A binder for this site on the probable transcription termination protein NusA, from Methanobacteriales, has to cover greasy side chains while accommodating the charged ones beside them. The surface, a helix and its neighbouring loops, mixes phenylalanine, isoleucine and alanine with lysine, arginine and glutamate. Every structure and outcome here was predicted by a model, and none was tested experimentally.

The target sequence: MSIKFNSNEIRYIALFESMTGAMVKDCLVDEDHSKVTYVVKNGDMGLAIGKGGSTVNKVKRAVDKGVEIVEHSDDPTVFIKNLLAPAQLKSIKVLKKESGETIATVTADNTNKRIAIGKDGVNIERAKLLANRQHNISNIILK

The starting design, a 64-residue minibinder: MSEVEKLYEEAKKYIEKAIKELETNFFSGSGAAGLVADEEQRKLYIEVMKELLEEIKEEVEANQ

The predicted pose of the binder on its target:
Amino acid sequence: MSIKFNSNEIRYIALFESMTGAMVKDCLVDEDHSKVTYVVKNGDMGLAIGKGGSTVNKVKRAVDKGVEIVEHSDDPTVFIKNLLAPAQLKSIKVLKKESGETIATVTADNTNKRIAIGKDGVNIERAKLLANRQHNISNIILK
Amino acid sequence: MSEVEKLYEEAKKYIEKAIKELETNFFSGSGAAGLVADEEQRKLYIEVMKELLEEIKEEVEANQ
């Protein structure tokens, strides 16, 4: 079943794609923190960012929110790594529990846990939502 | 042509192409399957892109 977008999300997607040429797999608008996150097709990060950040900087000036870009992956382990960048992770294990629930357990030292969590937990909450939407992962547990 | 005008012109061309592909129910791009999963989403995407196209055309005219 494919993710459905409302008019607002489609507008952000269309603006981004038209300016970068990168193909968008998902878009998360966080009104409370004035941010939009684009999940771009695997291999399209170069288009999205541009040489020296030139393309993403033009996008940031055109949208009324902070812009964050994450590379999509069909591999849930790789996708979680991308979601939690630049945190350096020791391990990522994706496990289907007996309940049928799928969870990801991530190991990192304290410095990298703080990076992964982000200010006020914003980054880990973004990661949980996108991992759920893209890979049906119910939770990300940082150890 | 200024860098601003060039950026808008490129965006205009991209959006015009995308509208044409979606209206013909022909989609040659890869990775966009999630955006056009059903007829309702396709129609909504077309409507939003047409609105955005008009905004871009107005920006181009205002800068000339």
């Amino acid at each position: 079943m494919s993710i459905k977008f409302n008019s607002n999300e489609i507008r952000y997607i269309a603006l981004f794609e038209s300016m970068t040429g990168a193909m968008v797999k998902d878009c998360l608008v966080d009104e409370d923190h004035s941010k939009v996150t684009y999940v771009v097709k695997n291999g399209d990060m170069g288009l999205a960012i541009g040489k020296g950040g030139s393309t993403v900087n033009k996008v940031k000036r055109a949208v009324d929110k902070g812009v964050e870009i994450v590379e999509h992956s069909d591999d849930p382990t790789v996708f979680i790594k991308n979601l939690l960048a630049p945190a350096q992770l020791k391990s990522i294990k994706v496990l289907k529990k007996e309940s049928g629930e799928t969870i990801a357990t991530v190991t990192a030292d304290n410095t990298n846990k703080r990076i992964a969590i982000g200010k006020d937990g914003v980054n880990i909450e973004r990661a949980k939502l996108l991992a759920n939407r893209q890979h049906n992962i119910s939770n990300i547990i940082l150890k | 042509m200024s860098e601003v005008e060039k950026l808008y012109e490129e965006a205009k061309k991209y959006i015009e192409k995308a509208i044409k592909e979606l209206e013909t129910n022909f989609f040659s791009g890869s990775g966009a399957a999630g955006l056009v999963a059903d007829e309702e989403q396709r129609k909504l995407y077309i409507e939003v892109m047409k609105e955005l196209l008009e905004e871009i055309k107005e920006e181009v005219e205002a800068n000339q």

The binder met the target with two helices and the loop between them. Each round introduced binder mutations into the template, the best design up to that point.

Round 1 put valine in place of Ala32 and phenylalanine in place of Tyr45, for a large predicted gain. In the loop, position 32 went from no steady contact to a backbone hydrogen bond with the target's Glu17. On the second helix, Phe45 kept tyrosine's contact with target Ile10 and added Phe5. Removing the hydroxyl may have suited that oily patch, though the two mutations could not be credited separately. Both entered the template.

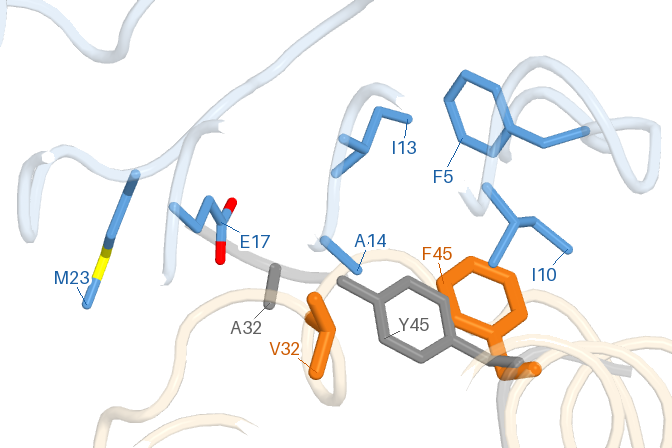
Phe45 and Val32 near target Phe5, Ile10 and Glu17, with old side chains gray, new ones orange and target residues blue. Throughout, dashed lines are the polar contacts of just the one model drawn; only those that persist from model to model count as bonds in the text.

In round 2, valine in place of Leu44 weakened predicted binding. Leucine had rested against target Asn6 and Ile10, whereas the shorter valine reached only Ile10. The binder's Ile15 and Leu52 also lost contacts, so reach at this second-helix position may have helped seat the whole binder. Leucine stayed.

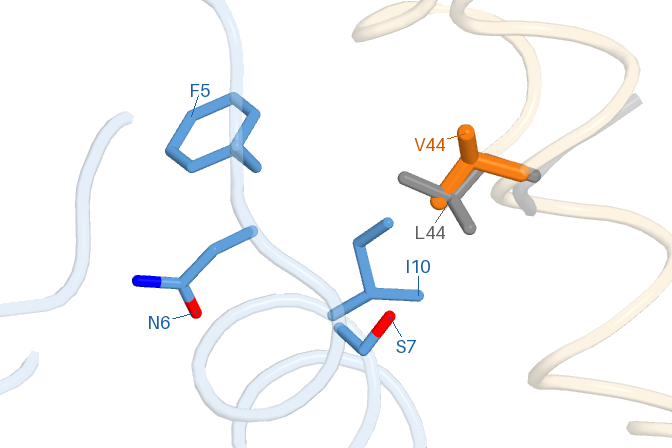
Valine in place of Leu44, beside target Asn6 and Ile10.

Round 3 tried leucine in place of Gly31 and alanine in place of Val32. The pair was far inferior by the score and was dropped. Leu31 settled against target Phe5, Ile13 and Lys25, exactly the partners that the binder's Leu35 lost, while Ala32 gave up the backbone bond to Glu17. The new leucine seemed to displace an existing anchor.

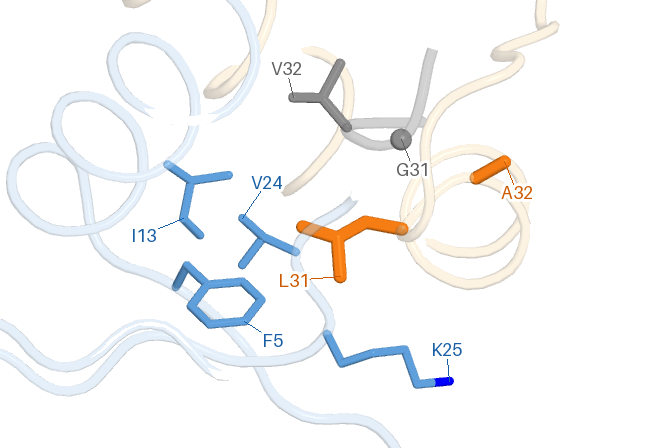
Leu31 and Ala32 near target Phe5, Ile13 and Lys25, with the old binder laid onto the new pose.

Leucine in place of Ile15, in round 4, was expected to enhance affinity and joined the template. Both side chains lay against target Ser18, and the binder's Met49 lost its contact with Ala14, so the contacts did not explain the gain. Leucine generally suits a helix better than isoleucine, which may have helped this first-helix position.

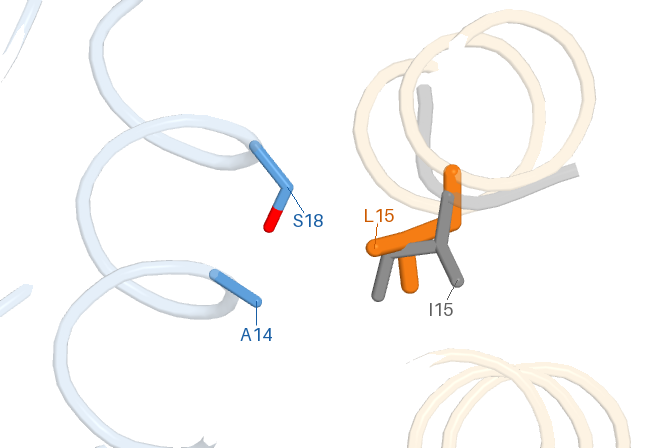
Leucine in place of Ile15, beside target Ala14 and Ser18.

Round 5 combined phenylalanine in place of Leu35 with proline in place of Val48, at a large predicted loss. The model could no longer place the binder reliably. Leu35 had nestled among target Phe5, Ile13, Val24 and Lys25, and Val48 against Ser7, Ile10 and Arg11. A bulky ring could have crowded the first site, or proline could have disrupted the second helix. Neither was kept.

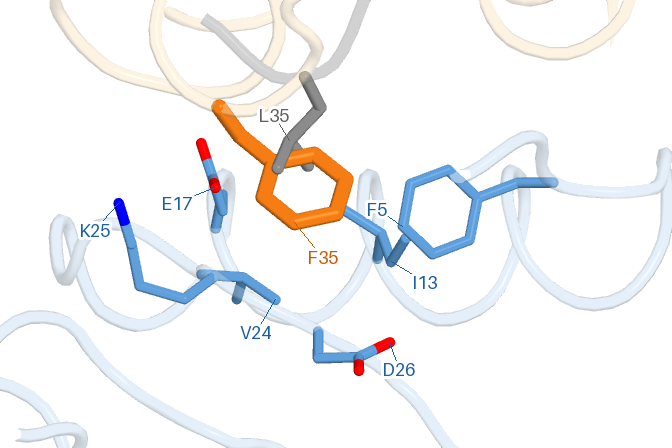
Phenylalanine in place of Leu35, laid onto the earlier pose near target Phe5, Ile13, Val24 and Lys25.

With proline in place of Phe27 in round 6, predicted binding was about the same. Neither residue at this loop position held a steady contact with the target, and the template stood.

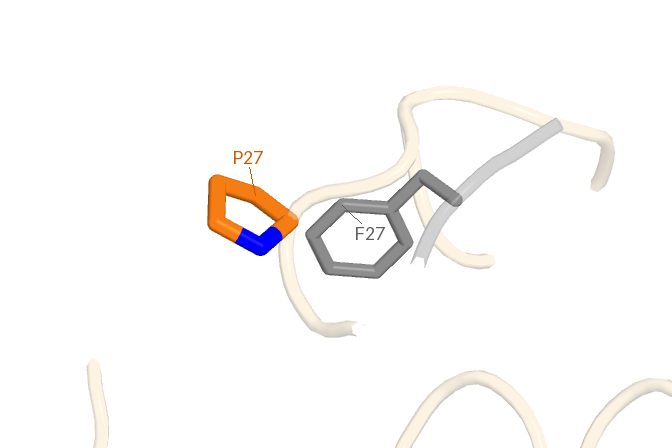
Proline in place of Phe27, with no target residue close enough to draw.

Round 7 brought phenylalanine in place of Val32 and glutamate in place of Leu44, with no appreciable predicted change. Phe32 traded the backbone bond for packing against target Ile13, Ala14 and Glu17. Glu44 left Asn6 but kept Ile10 and hydrogen-bonded to the side chain and backbone of Ser7. A long polar residue thus seemed tolerable there, although one mutation could have masked the other. Neither was adopted.

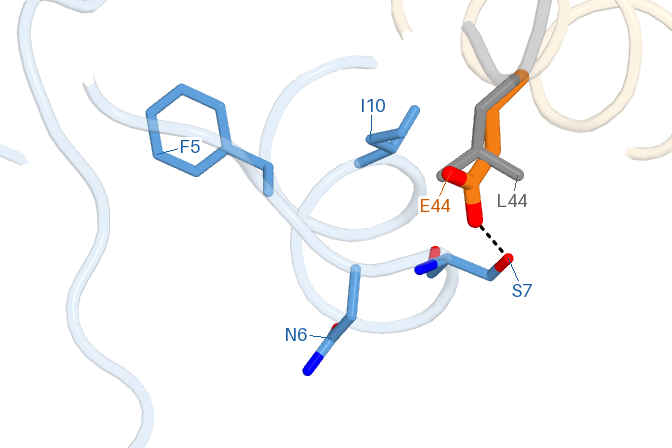
Glutamate in place of Leu44, near target Ser7 and Ile10.

Aspartate in place of Phe45 and isoleucine in place of Met49 made round 8 far inferior by the score. No dependable binding pose emerged, and both were discarded. Met49 had only grazed target Ala14, while Phe45 had covered Phe5 and Ile10. The likelier cause, though unproven, was putting a charge against that hydrophobic pair.

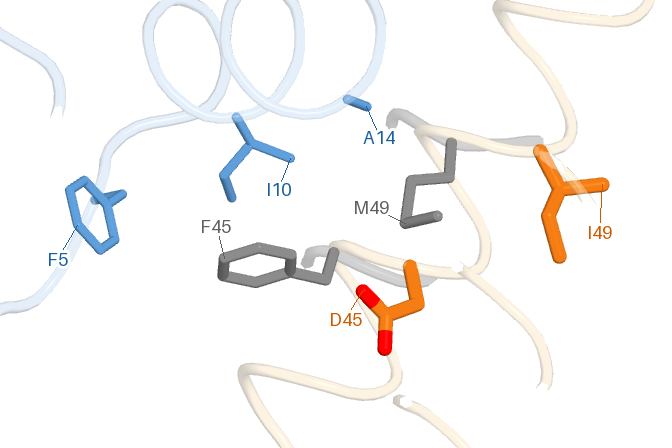
Asp45 and Ile49, laid onto the earlier pose near target Phe5, Ile10 and Ala14.

Round 9 put isoleucine in place of Leu7 and methionine in place of Leu52, and predicted binding was stronger. On the first helix, Ile7 gave up leucine's contacts with target Met19 and Lys58. On the second, Met52 kept target Ala14 and exchanged Leu15 for Arg11, where its flexible chain could plausibly follow the arginine's hydrocarbon stem. The binder's Tyr14 gained a contact with target Ala14, while its Ala11 and Leu15 left Ser18 and Val32 lost its backbone bond. Both mutations were carried forward.

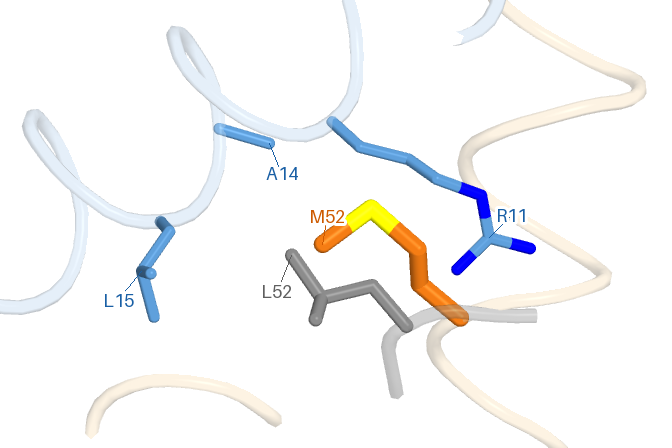
Methionine in place of Leu52, beside target Arg11, Ala14 and Leu15.

Valine in place of Leu15 and asparagine in place of Gln41, in round 10, were expected to reduce affinity sharply. Position 15 went from brushing target Ala14 to no steady contact. Asn41, on the second helix, kept glutamine's contact with target Lys4 and its hydrogen bond to the Phe5 backbone, but no longer packed against Phe5. The binder's Val48 also lost Arg11, and a new salt bridge from Glu40 to target Lys4 did not compensate. Either shortened side chain could have been responsible, and neither was kept.

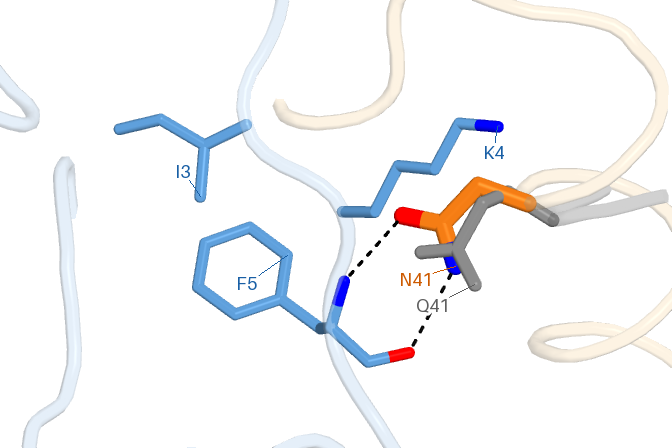
Asparagine in place of Gln41, beside target Lys4 and Phe5.

Round 11, with leucine in place of Ile7 and isoleucine in place of Ala33, was level with the template by the score. Leu7 only skimmed target Met19, and loop position 33 had no steady partner before or after. Neither was retained.

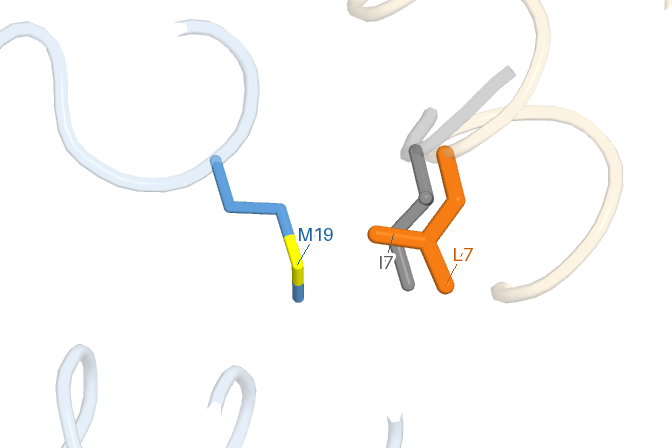
Leucine in place of Ile7, near target Met19.

A large predicted loss followed in round 12 from valine in place of Leu44 and aspartate in place of Val48. The binder had no convincing pose, and the pair was rejected. Val44 alone had been milder in an earlier template, which suggested that Asp48 added harm. Despite target Arg11 nearby, a carboxylate was probably ill suited to covering Ile10.

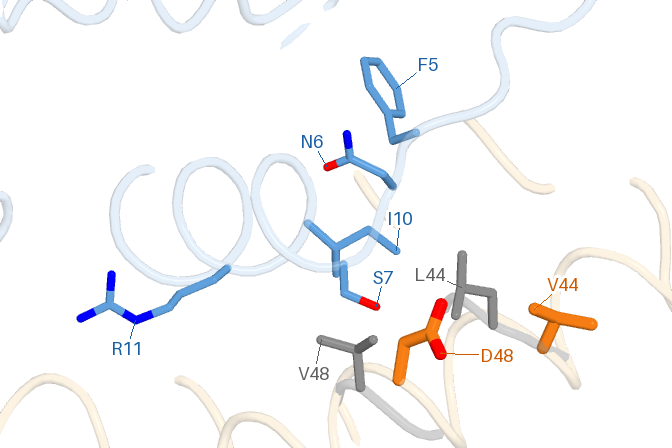
Asp48 and Val44 near target Ser7, Ile10 and Arg11.

Round 13 placed glutamate in place of Ala37 and isoleucine in place of Met52, and predicted binding was much weaker. In the loop, Glu37 turned a glancing contact into a hydrogen bond with target Ser2. Ile52 kept target Arg11 but swapped Ala14 for Leu15, and the binder's Tyr14 lost Ala14 too. Uncovering that alanine may have outweighed the new bond, though neither mutation was tested alone. The template was unchanged.

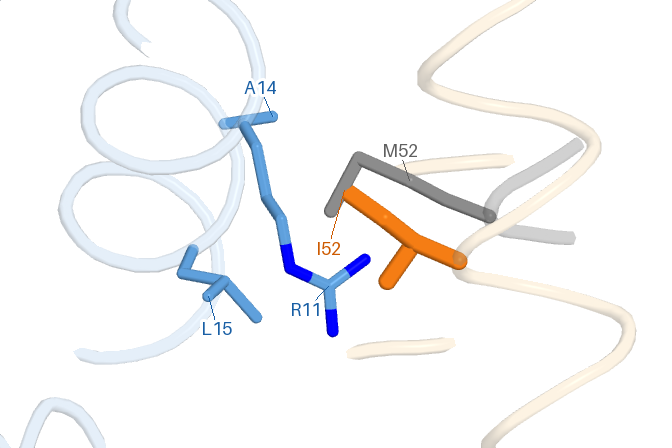
Isoleucine in place of Met52, beside target Arg11, Ala14 and Leu15.

Round 14 tried proline in place of Phe27 on the newer template, again without a predicted gain or loss. The position still had no steady target partner, and phenylalanine remained.

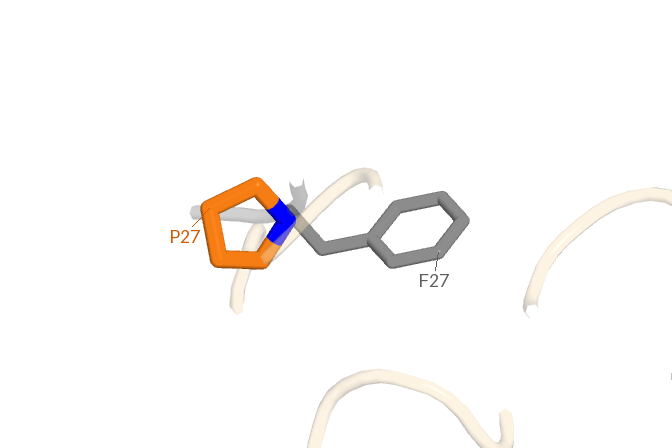
Proline in place of Phe27, with no target residue in range.

Leucine in place of Ile7, alone in round 15, left expected affinity essentially unchanged. It made only a faint contact with target Met19 and was not adopted. Since this undid half of round 9 at no evident cost, Met52 was the probable source of that gain.

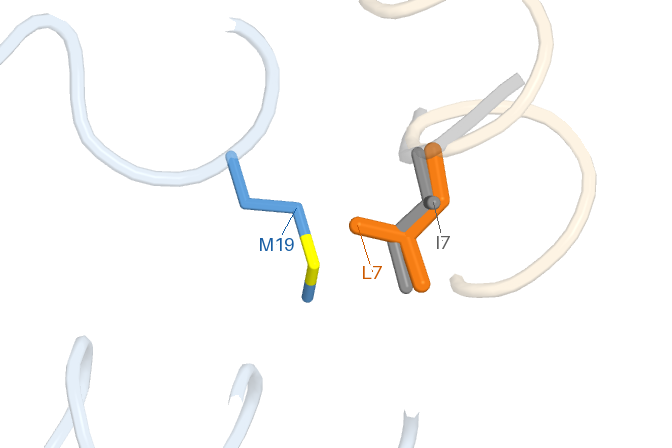
Leucine in place of Ile7, with target Met19 drawn.

In round 16, isoleucine in place of Ala33 was neither superior nor inferior by the score. The larger side chain found nothing steady to touch on the target, and alanine stayed.

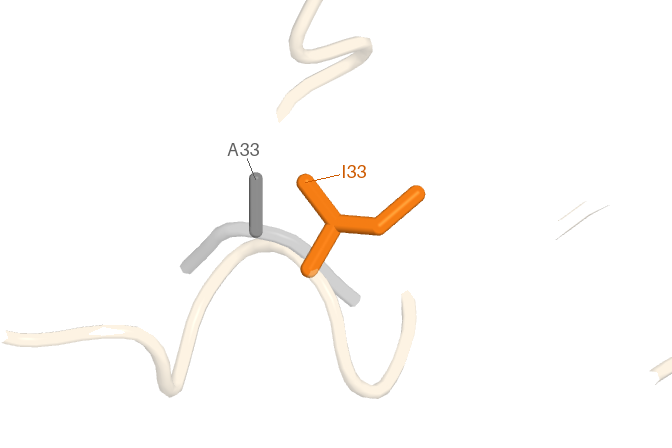
Isoleucine in place of Ala33, with no target residue near enough to show.

Glutamine in place of Glu10 made little predicted difference in round 17 and was left out. This first-helix position had skimmed target Ser18 and now skimmed Met19 as well, apparently too lightly for its charge to matter.

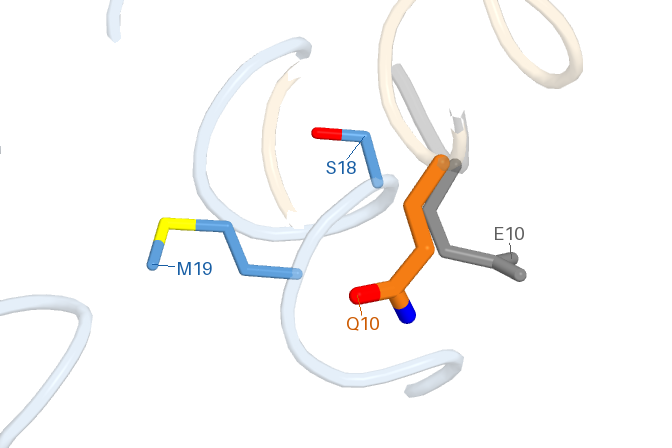
Glutamine in place of Glu10, near target Ser18 and Met19.

Round 18 paired phenylalanine in place of Leu35 with tryptophan in place of Glu55, giving a large predicted loss. Phe35 kept target Lys25 but moved from Phe5 and Ile13 to Met23. Trp55, on the second helix, forfeited the salt bridge to target Arg11 and found no steady replacement. Either change could have explained the result, and both were discarded.

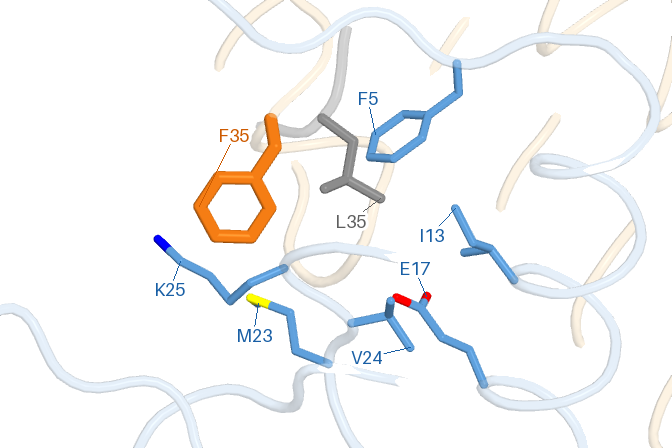
Phenylalanine in place of Leu35, near target Phe5, Ile13, Met23 and Lys25.

The best design was therefore the round 9 template, carrying Ile7, Leu15, Val32, Phe45 and Met52. It was far superior to the start by the score, with a confidently modelled interface.

Its sequence: MSEVEKIYEEAKKYLEKAIKELETNFFSGSGVAGLVADEEQRKLFIEVMKEMLEEIKEEVEANQ

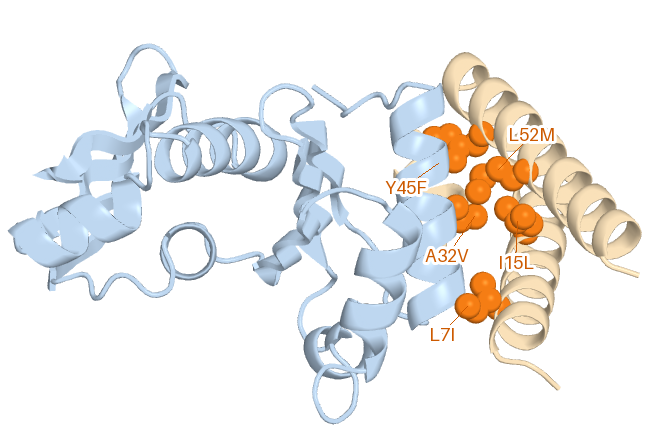
The final complex, with the target pale blue, the binder pale orange and side chains that differ from the start as orange spheres.

The predictions favored a hydrophobic cover over the target's Phe5, Ile10, Ile13 and Ala14. On the binder, that meant leucine at 35, phenylalanine at 45, valine at 48, flexible methionine at 52 and a side chain with at least leucine's reach at 44. Polar contacts framed this cover: Tyr14 with target Glu17, Asp38 with target Lys4, Gln41 with the target's Phe5 backbone and Glu55 with target Arg11. Leucine was preferred to isoleucine at binder position 15, while the mutations tried at 7, 10, 27 and 33 mattered little.

The predictions argued against shortening Leu44 to valine. With less certainty, because these came in pairs, they also disfavored aspartate at 45 or 48, proline at 48, bulk at 31 or 35, shorter residues at 15 or 41, isoleucine at 52 and losing the salt bridge at 55.